# A minibinder on the strands and loops of a cyclase

The surface this binder covers on its target, a cyclase, is a set of largely hydrophobic strands bordered by loops, helices and charged side chains. The 77-residue minibinder pairs its own strands with the target's and lays two helices alongside them.

Target sequence: MDSPYHRYPSGRDIGDLDIDELVLPGVVVDARGLEPYDELGVEVVPSDRELTNRAVLFNFGWDEHWDTEQYRSYPYISDALIDRLIDENVGLVGVDTINVDDHRNPSRPAHSRLLDEEIFIVENLTGLDALHGESFRLFAVPIKASQTAAMPIRAFAELD

Starting binder: GASDRSISEFIREYSGGRPAELVKPGGLRYIPFNYAMLPLSDEDEELSEEQEEEILAQMEEQDRLIMEFMEERARRR

Modelled complex:
């Protein structure tokens, strides 16, 4: 099943953009308490949790380190977790870290593998603590940007 | 040059780590996030000063559109 973001080409006219088309039901996964450079294993998500076509947001609690040196030594997701996200046909993966991949690993497995499956990645999220225990939809609203490797977006959650 | 940052570095600096305050119209509850990044490829690229200015203008316009969207959504509820 395709997510609303898998077909977002460069140069889409923002004036014609329907913000309701940029929304996914969300789930936040508690990944707090890790040490710098820790790898997040697949066990963080219960095996029976439904992730299909959802925005899966990993709350590392790392947004509190914004504008510090520690922000650069962020935890990242494991290959096994990437396997699970792909197998479940997740619509979007979100993190409150600078990058979903370990910057020390030039192969960038999460970017390469998730984007190959047309699963969107959102990085540099904040405020995920408030989402635990809530039913919500993630809005990830892109700007009109031309020919970039990444696009800035405004991300926010609407609580039910 | 002065604008040889990656787009990721530029957005982090622009956001300053601060969530944007969003108005909660009509009893709707929102958790505002900063500007985040949506990677379109597995490569990072550096921005020119012209690209940075264009991105800033688009981010301001996007905030205006989002505020209009939220106001409209609140009226329908």
């Amino acid at each position: 099943m395709d997510s609303p973001y898998h077909r977002y080409p460069s140069g889409r006219d923002i004036g014609d953009l329907d913000i309701d088309e940029l929304v996914l039901p969300g789930v936040v996964v508690d990944a707090r308490g890790l040490e710098p450079y820790d790898e997040l294993g697949v066990e963080v998500v219960p095996s029976d949790r439904e992730l299909t076509n959802r925005a899966v947001l990993f709350n590392f609690g790392w947004d509190e380190h914004w504008d510090t040196e520690q922000y650069r030594s962020y935890p990242y997701i494991s290959d096994a977790l990437i396997d699970r996200l792909i197998d479940e046909n997740v619509g979007l993966v979100g993190v409150d870290t600078i990058n979903v991949d370990d910057h020390r690993n030039p192969s960038r497995p999460a970017h390469s593998r998730l984007l190959d499956e047309e699963i969107f990645i959102v990085e540099n999220l904040t405020g995920l603590d408030a989402l635990h225990g809530e039913s919500f939809r993630l809005f990830a609203v892109p700007i009109k940007a031309s020919q970039t490797a990444a696009m800035p977006i405004r991300a926010f959650a609407e609580l039910d | 040059g002065a604008s040889d940052r990656s787009i990721s570095e530029f957005i982090r600096e622009y956001s300053g780590g601060r969530p944007a305050e969003l108005v909660k119209p009509g009893g709707l509850r929102y958790i505002p996030f900063n500007y985040a990044m949506l990677p379109l490829s597995d490569e990072d690229e550096e921005l020119s000063e012209e690209q940075e200015e264009e991105i800033l203008a688009q981010m301001e316009e996007q905030d205006r559109l989002i505020m209009e969207f939220m106001e409209e959504r609140a009226r329908r509820r």

All structures and binding effects described here are computed predictions, not measurements. Each step makes substitutions in the binder and is compared with the parent, the best design so far.

## The central loop and neighbouring strands

Do Ile7Leu and Tyr35Trp leave binding intact? Yes, and they are predicted to improve it greatly. Binder Tyr35, in the loop between two strands, rests against target Ile153 and Arg154. Tryptophan keeps both and also reaches Ile143 and Pro152. In the first helix, Leu7 stays on target Ala150 and Pro152 but leaves Thr148. The broader ring plausibly covers more hydrophobic surface, though neither substitution is tested alone. Both are carried forward.

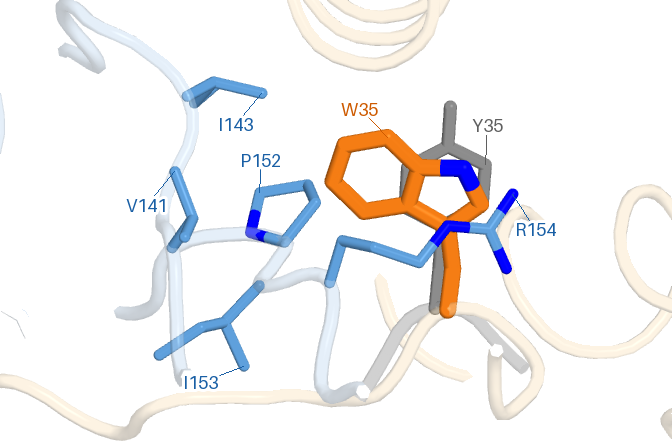
Tyr35Trp beside target Ile143, Pro152, Ile153 and Arg154, with the old side chain gray, the new one orange and the target blue. Here and below, any dashes link polar atoms that lie close in one sampled model; the text follows the consensus of the predictions, so the two can differ.

How would Leu28Gln, Ile31Val, Phe33Lys and Met70Asn affect complex formation? It is predicted to be strongly disfavoured, and no reliable pose emerges. In the parent, strand residue Phe33 sits among target Leu128, Leu131 and Ala155, while Ile31 meets target Leu159 and Met70 meets target Phe156. Burying a lysine charge is a likely cost, but the other substitutions may contribute.

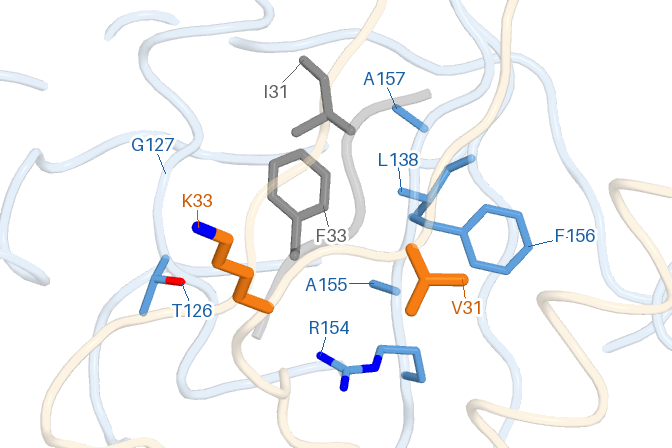
Phe33Lys and Ile31Val, laid onto the parent's pose, near target Ala155, Phe156 and Ala157.

What is the predicted effect of Ser8Gln and Leu40Phe on binding? Negative, and strongly so. Gln8, in the first helix, gains a hydrogen bond to the backbone of target Ile98. Loop residue Phe40 keeps leucine's partners and adds target Ser10 and Ala150. These added contacts do not explain the loss.

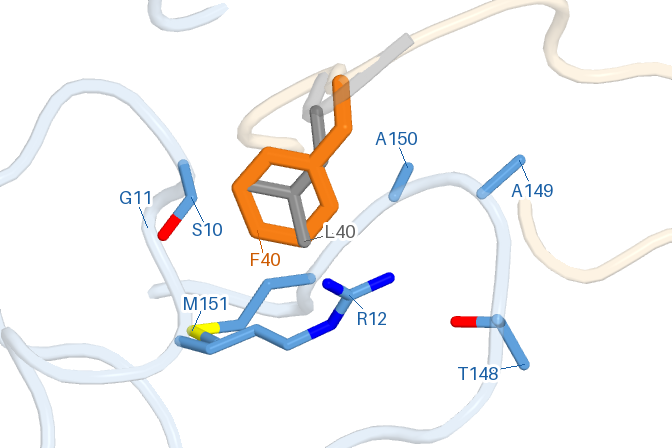
Leu40Phe beside target Ser10, Gly11, Ala149 and Met151.

## The second helix and the strand edges

Is it true that Asp63Val and Ile66Phe would leave binding unaffected? No, predicted binding drops sharply, and the binder cannot be placed with confidence. In the parent's second helix, Asp63 forms a salt bridge with target Arg154, and Ile66 lies against target Val141, Arg154 and Phe156. Valine cannot pair charges, and phenylalanine may crowd the site.

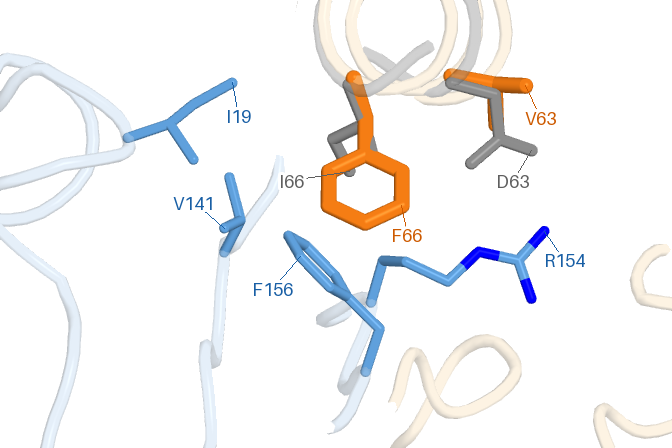
Ile66Phe and Asp63Val, laid onto the parent's pose, near target Val141, Arg154 and Phe156.

Are Leu38Phe and Glu45Arg worth making? Probably not, as binding is predicted to fall. Strand residue Leu38 touches target Phe120 and Ile153; phenylalanine keeps these and spreads to Ser10, Gly11 and Leu115. Binder position 45 only grazes the target with either charge. The ring may fit less comfortably, but the contacts show no clear cause.

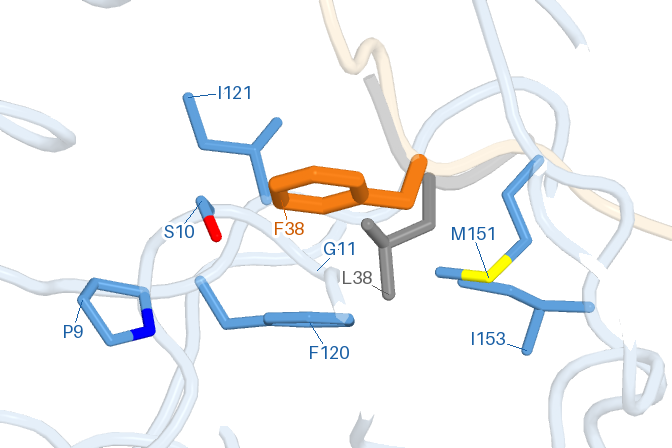
Leu38Phe among target Ser10, Gly11, Phe120 and Ile153.

Does binding survive Leu38Ile, Asp63Leu, Leu65Met and Arg73Tyr unharmed? No, it is predicted to be badly impaired, with no dependable pose. The parent's Asp63 and Arg73 form salt bridges with target Arg154 and Glu158 respectively, and neither replacement is charged. Losing both bridges is a reasonable explanation, although isoleucine's different branching at position 38 could matter too.

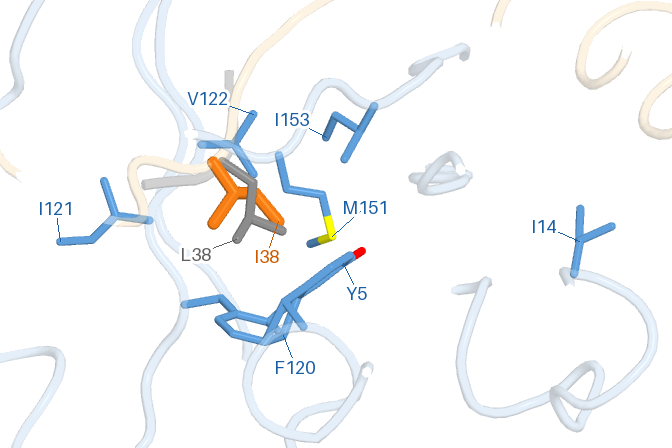
Leu38Ile near target Phe120, Met151 and Ile153.

What happens to complex formation with Glu21Ser, Phe33Ala, Leu40Ser and Met59Pro? It is predicted to be heavily disfavoured, and the pose becomes uncertain. Alanine removes the Phe33 ring, and serine replaces a leucine that covers target Met151. Proline, which tends to break helices, replaces a methionine lying on target Ile143 and Pro152. Any of these could be responsible.

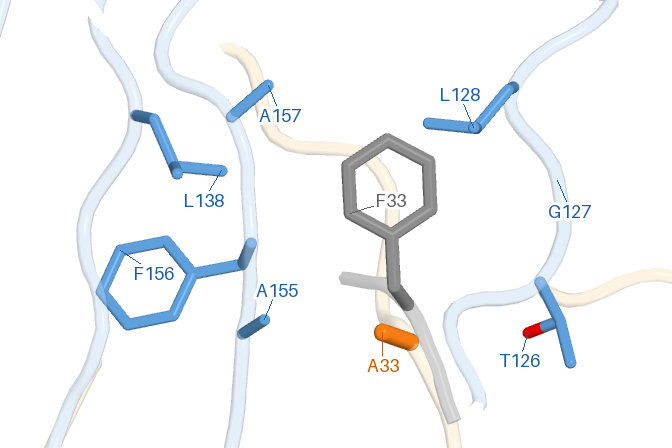
Phe33Ala near target Leu128, Ala155 and Phe156.

## The helices and the rim

In brief, what do Ser8Glu and Ser15Val do to binding? The predicted effect is strongly negative. Both positions lie in the first helix and have little or no target contact in the parent. Glu8 gains a salt bridge with target Arg108, and Val15 meets target Asn124. Elsewhere, binder Phe33 and Met37 lose target Gly127 and Ala150 respectively, so the gains may come at the expense of the strands' fit.

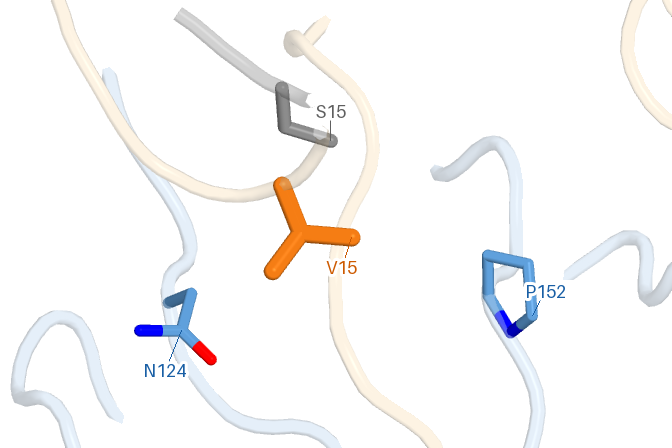
Ser15Val near target Asn124 and Pro152, with the parent laid onto the new pose.

Would binding be unchanged by Arg29Ser, Pro39Gln, Glu43Ile and Arg73Lys? No, a large drop is predicted. Strand position 29 loses its salt bridge with target Glu134, and binder Tyr30 loses its hydrogen bond to target Glu158. Lys73 preserves its salt bridge, and Gln39 adds hydrogen bonds to target Ile121 and Glu123. The losses around position 29 may outweigh those additions.

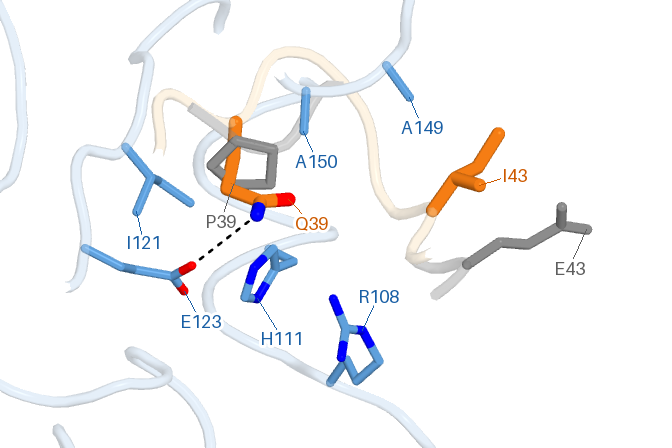
Pro39Gln and Glu43Ile near target His111, Ile121, Glu123 and Ala149.

Is there a case for Glu43Trp, Leu47His, Leu65Met and Ile66Met? Probably not, since predicted binding falls steeply. Positions 43 and 47 remain at or beyond the interface's edge. Met65 reaches target Ile14, but Met66 loses target Val141, and other residues of the second helix slip off target Ile143 and Asp20. This suggests a less well seated helix.

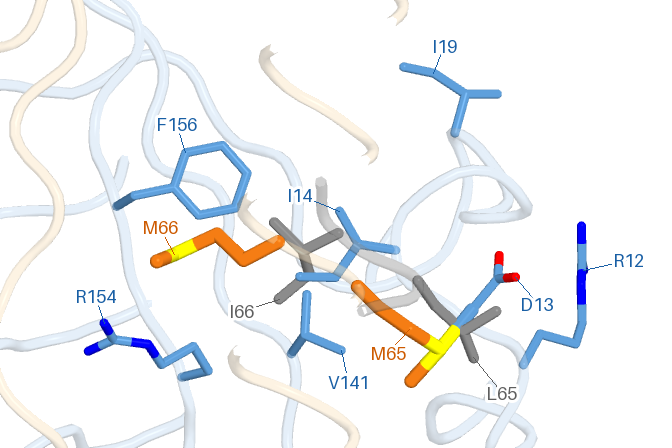
Ile66Met and Leu65Met beside target Ile14, Val141, Arg154 and Phe156.

Do Pro32Ile and Gln62Leu preserve binding? Yes, and a large improvement is predicted. Strand residue Pro32 only brushes the target, whereas isoleucine rests on target Arg154 and Phe156. In the second helix, Leu62 gives up glutamine's hydrogen bond to the backbone of target Pro142, keeps Val141 and adds Ile143. Both substitutions put nonpolar side chains on largely nonpolar surface, which may explain their joint gain. This design becomes the parent.

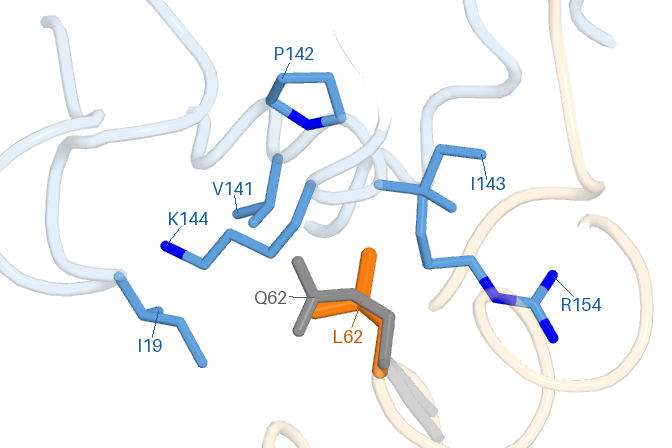
Gln62Leu beside target Val141, Pro142 and Ile143.

What is the outlook for complex formation with Arg12Leu and Glu45Val? It is predicted to be disfavoured. In the first helix, position 12 keeps target Trp66 and trades Asn124 for Ile98, while binder Ser15 loses its contact with that tryptophan. Loop position 45 stays marginal. These small shifts offer no clear explanation.

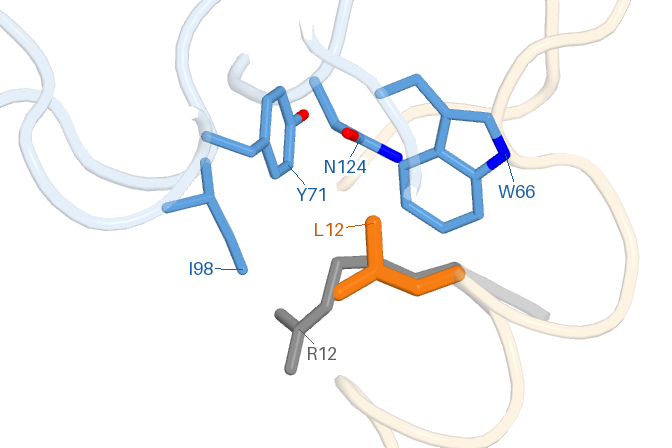
Arg12Leu near target Trp66, Ile98 and Asn124.

What verdict describes the predicted effect of Asp44Glu and Leu65Glu on binding? Neutral. Loop position 44 has no lasting target contact, and helix position 65 only skims target Ile19 before and after. Such peripheral sites seem able to accept a charged side chain. The parent is kept.

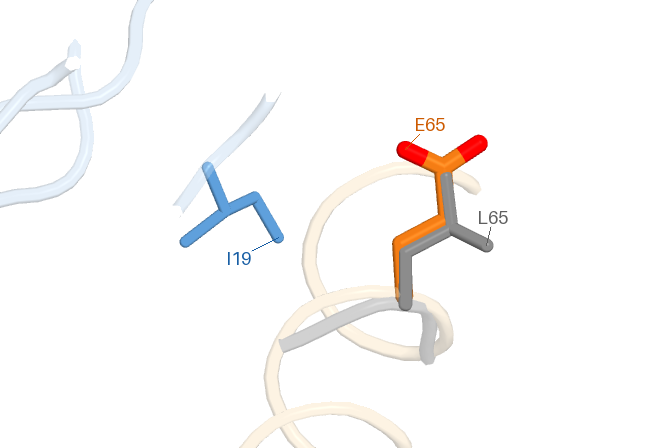
Leu65Glu near target Ile19.

Is it true that Ala20Met and Arg73Ala make no difference to binding? No, it is predicted to drop markedly. Alanine removes the second helix's salt bridge with target Glu158, and loop residue Met20 finds no steady partner. The nearby like charge of target Arg137 is no longer a concern, but that relief apparently does not compensate. Binder Ile31 also loses target Ala130.

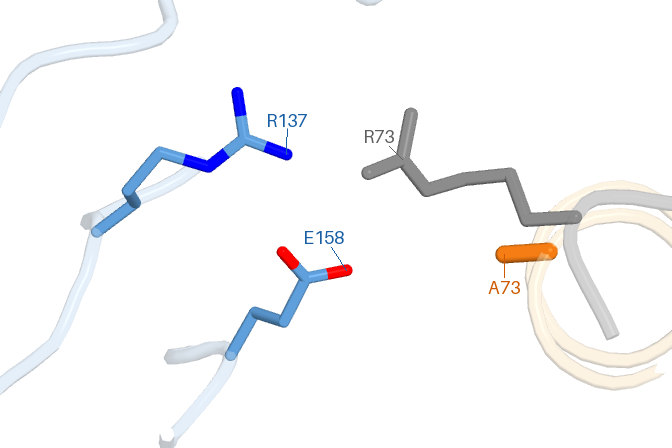
Arg73Ala beside target Arg137 and Glu158.

## The paired strands and their connecting loop

Would Glu9Asp and Phe33Leu pay off? Probably not; weaker binding is predicted. Helix position 9 stays clear of the target. Leu33 retains target Leu128 and Leu131 but loses Gly127, and the backbone hydrogen bonds rearrange, with binder Asn34 giving up its bonds to target Thr126. The cost may lie in this local rearrangement more than in leucine itself.

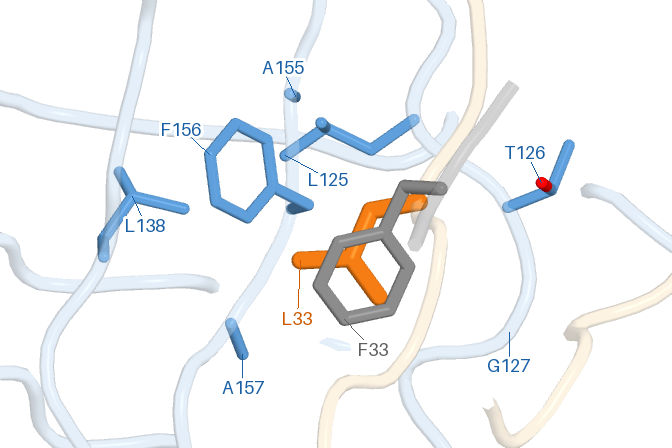
Phe33Leu near target Thr126, Gly127, Ala155 and Phe156.

Does binding hold up under Asn34His, Ala36Ile, Leu38Phe and Pro39Ala? No, it is predicted to suffer greatly. His34 lacks asparagine's hydrogen bonds to target Asn124 and Thr126, and Ala39 scarcely reaches proline's former partners. Ile36 spreads across target Val122 to Leu125, and Phe38 trades target Pro142 for packing against Met151. Two bulkier side chains on one strand may be more than this site accommodates.

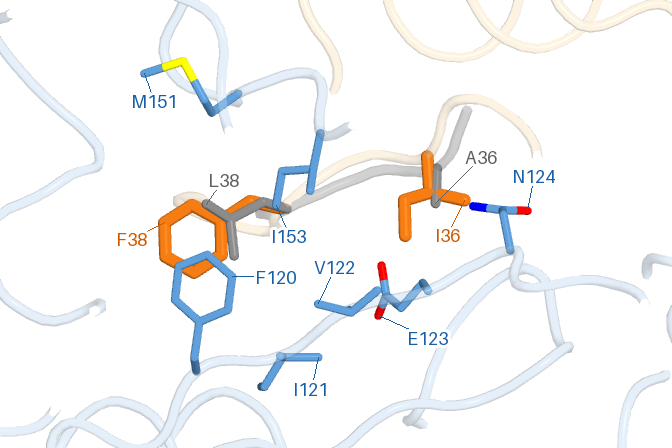
Leu38Phe and Ala36Ile beside target Phe120, Val122, Met151 and Ile153.

How does complex formation fare with Asn34Pro, Met37Val, Pro39Val and Asp42Pro? It is predicted to be favoured. Val39 has the backbone NH that proline lacks and pairs with target Ile121, while Val37 keeps its backbone bond to target Glu123. Pro34 loses asparagine's hydrogen bonds but still touches target Thr126, and Pro42 keeps the backbone bond to target Arg108. Valines suit strands and prolines stiffen loops, so the set may steady the bound shape. All four pass into the parent.

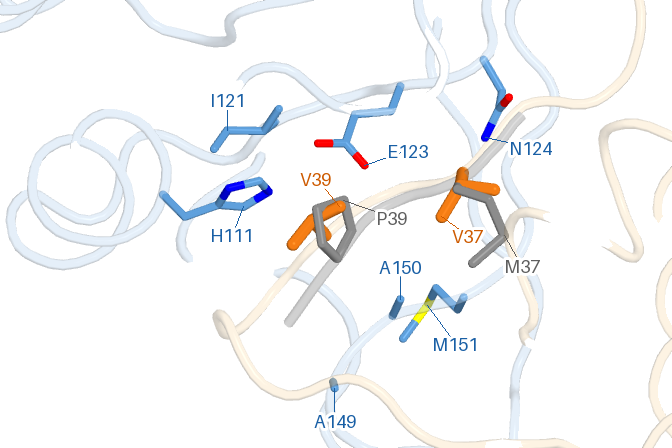
Pro39Val and Met37Val beside target His111, Ile121 and Glu123.

In short, how do Ala20Leu, Trp35Gly, Leu47Val and Glu54Ser affect binding? The prediction is strongly negative. Gly35 makes a backbone hydrogen bond to target Asn124 but gives up all of tryptophan's packing on target Ile143 and Pro152 to Arg154. The other three positions have little or no target contact, which makes the missing ring the likeliest cause.

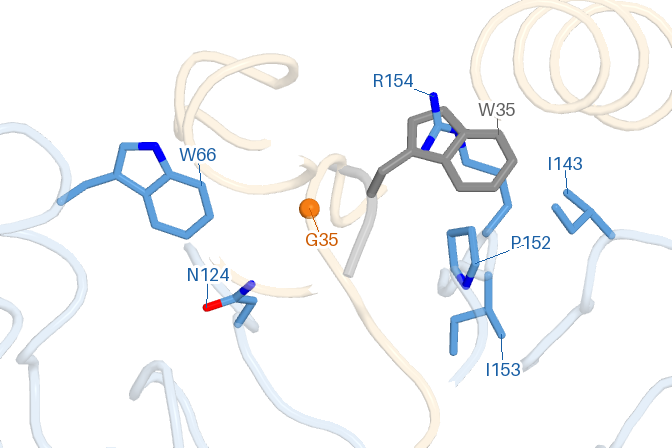
Trp35Gly near target Asn124, Ile143, Pro152 and Arg154.

Would Arg12Leu and Phe33Leu leave binding as it is? Yes, it is predicted to be essentially unaffected, and the parent stays. Leu12 keeps target Tyr71 and adds Trp66. Leu33 touches less surface than phenylalanine but retains target Leu131, Ala155 and the same backbone bonds. Each substitution appears in an earlier losing pair, so its effect may depend on the accompanying changes, perhaps including Pro34.

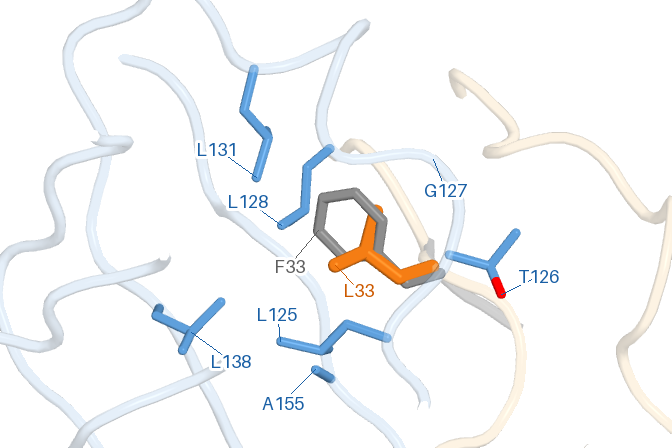
Phe33Leu near target Leu128, Leu131 and Ala155.

## The whole interface

The best design carries Ile7Leu, Pro32Ile, Asn34Pro, Tyr35Trp, Met37Val, Pro39Val, Asp42Pro and Gln62Leu. It is predicted to bind far better than the start, with a confidently modelled interface.

Final binder: GASDRSLSEFIREYSGGRPAELVKPGGLRYIIFPWAVLVLSPEDEELSEEQEEEILAQMEELDRLIMEFMEERARRR

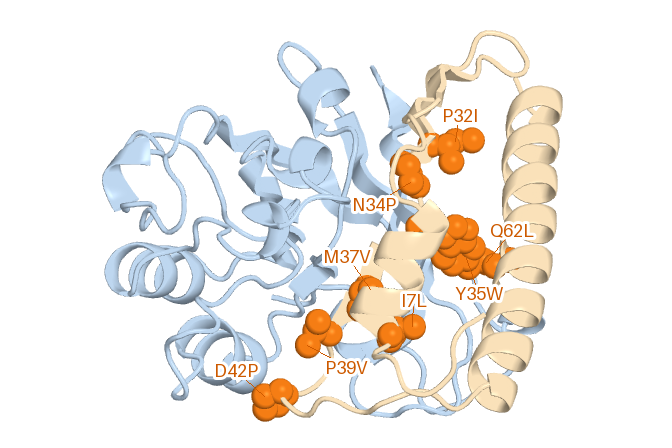
The final complex, with the target pale blue, the binder pale orange and side chains that differ from the start as orange spheres.

The predictions favour a binder that pairs backbones with this target: positions 29, 31 and 33 with target Leu159, Ala157 and Ala155, and positions 36 to 41 between target Ile121 to Glu123 and Ala149 to Ile153. Around that frame they favour a large aromatic at binder position 35, phenylalanine at 33 (or leucine in some settings), and aliphatic side chains at 32, 38, 40, 62 and 66. Valines at 37 and 39 with prolines at 34 and 42 are favoured as a set.

At the rim, the preferred designs keep binder Arg29, Asp63 and Arg73 paired with target Glu134, Arg154 and Glu158 respectively. Because every step combines substitutions, these single-position lessons remain inferences. With that caution, the predictions argue against removing those salt bridges, putting a charge at 33, stripping the side chain from 33 or 35, or enlarging 38 or 40 to phenylalanine, even where the larger group touches more of the target.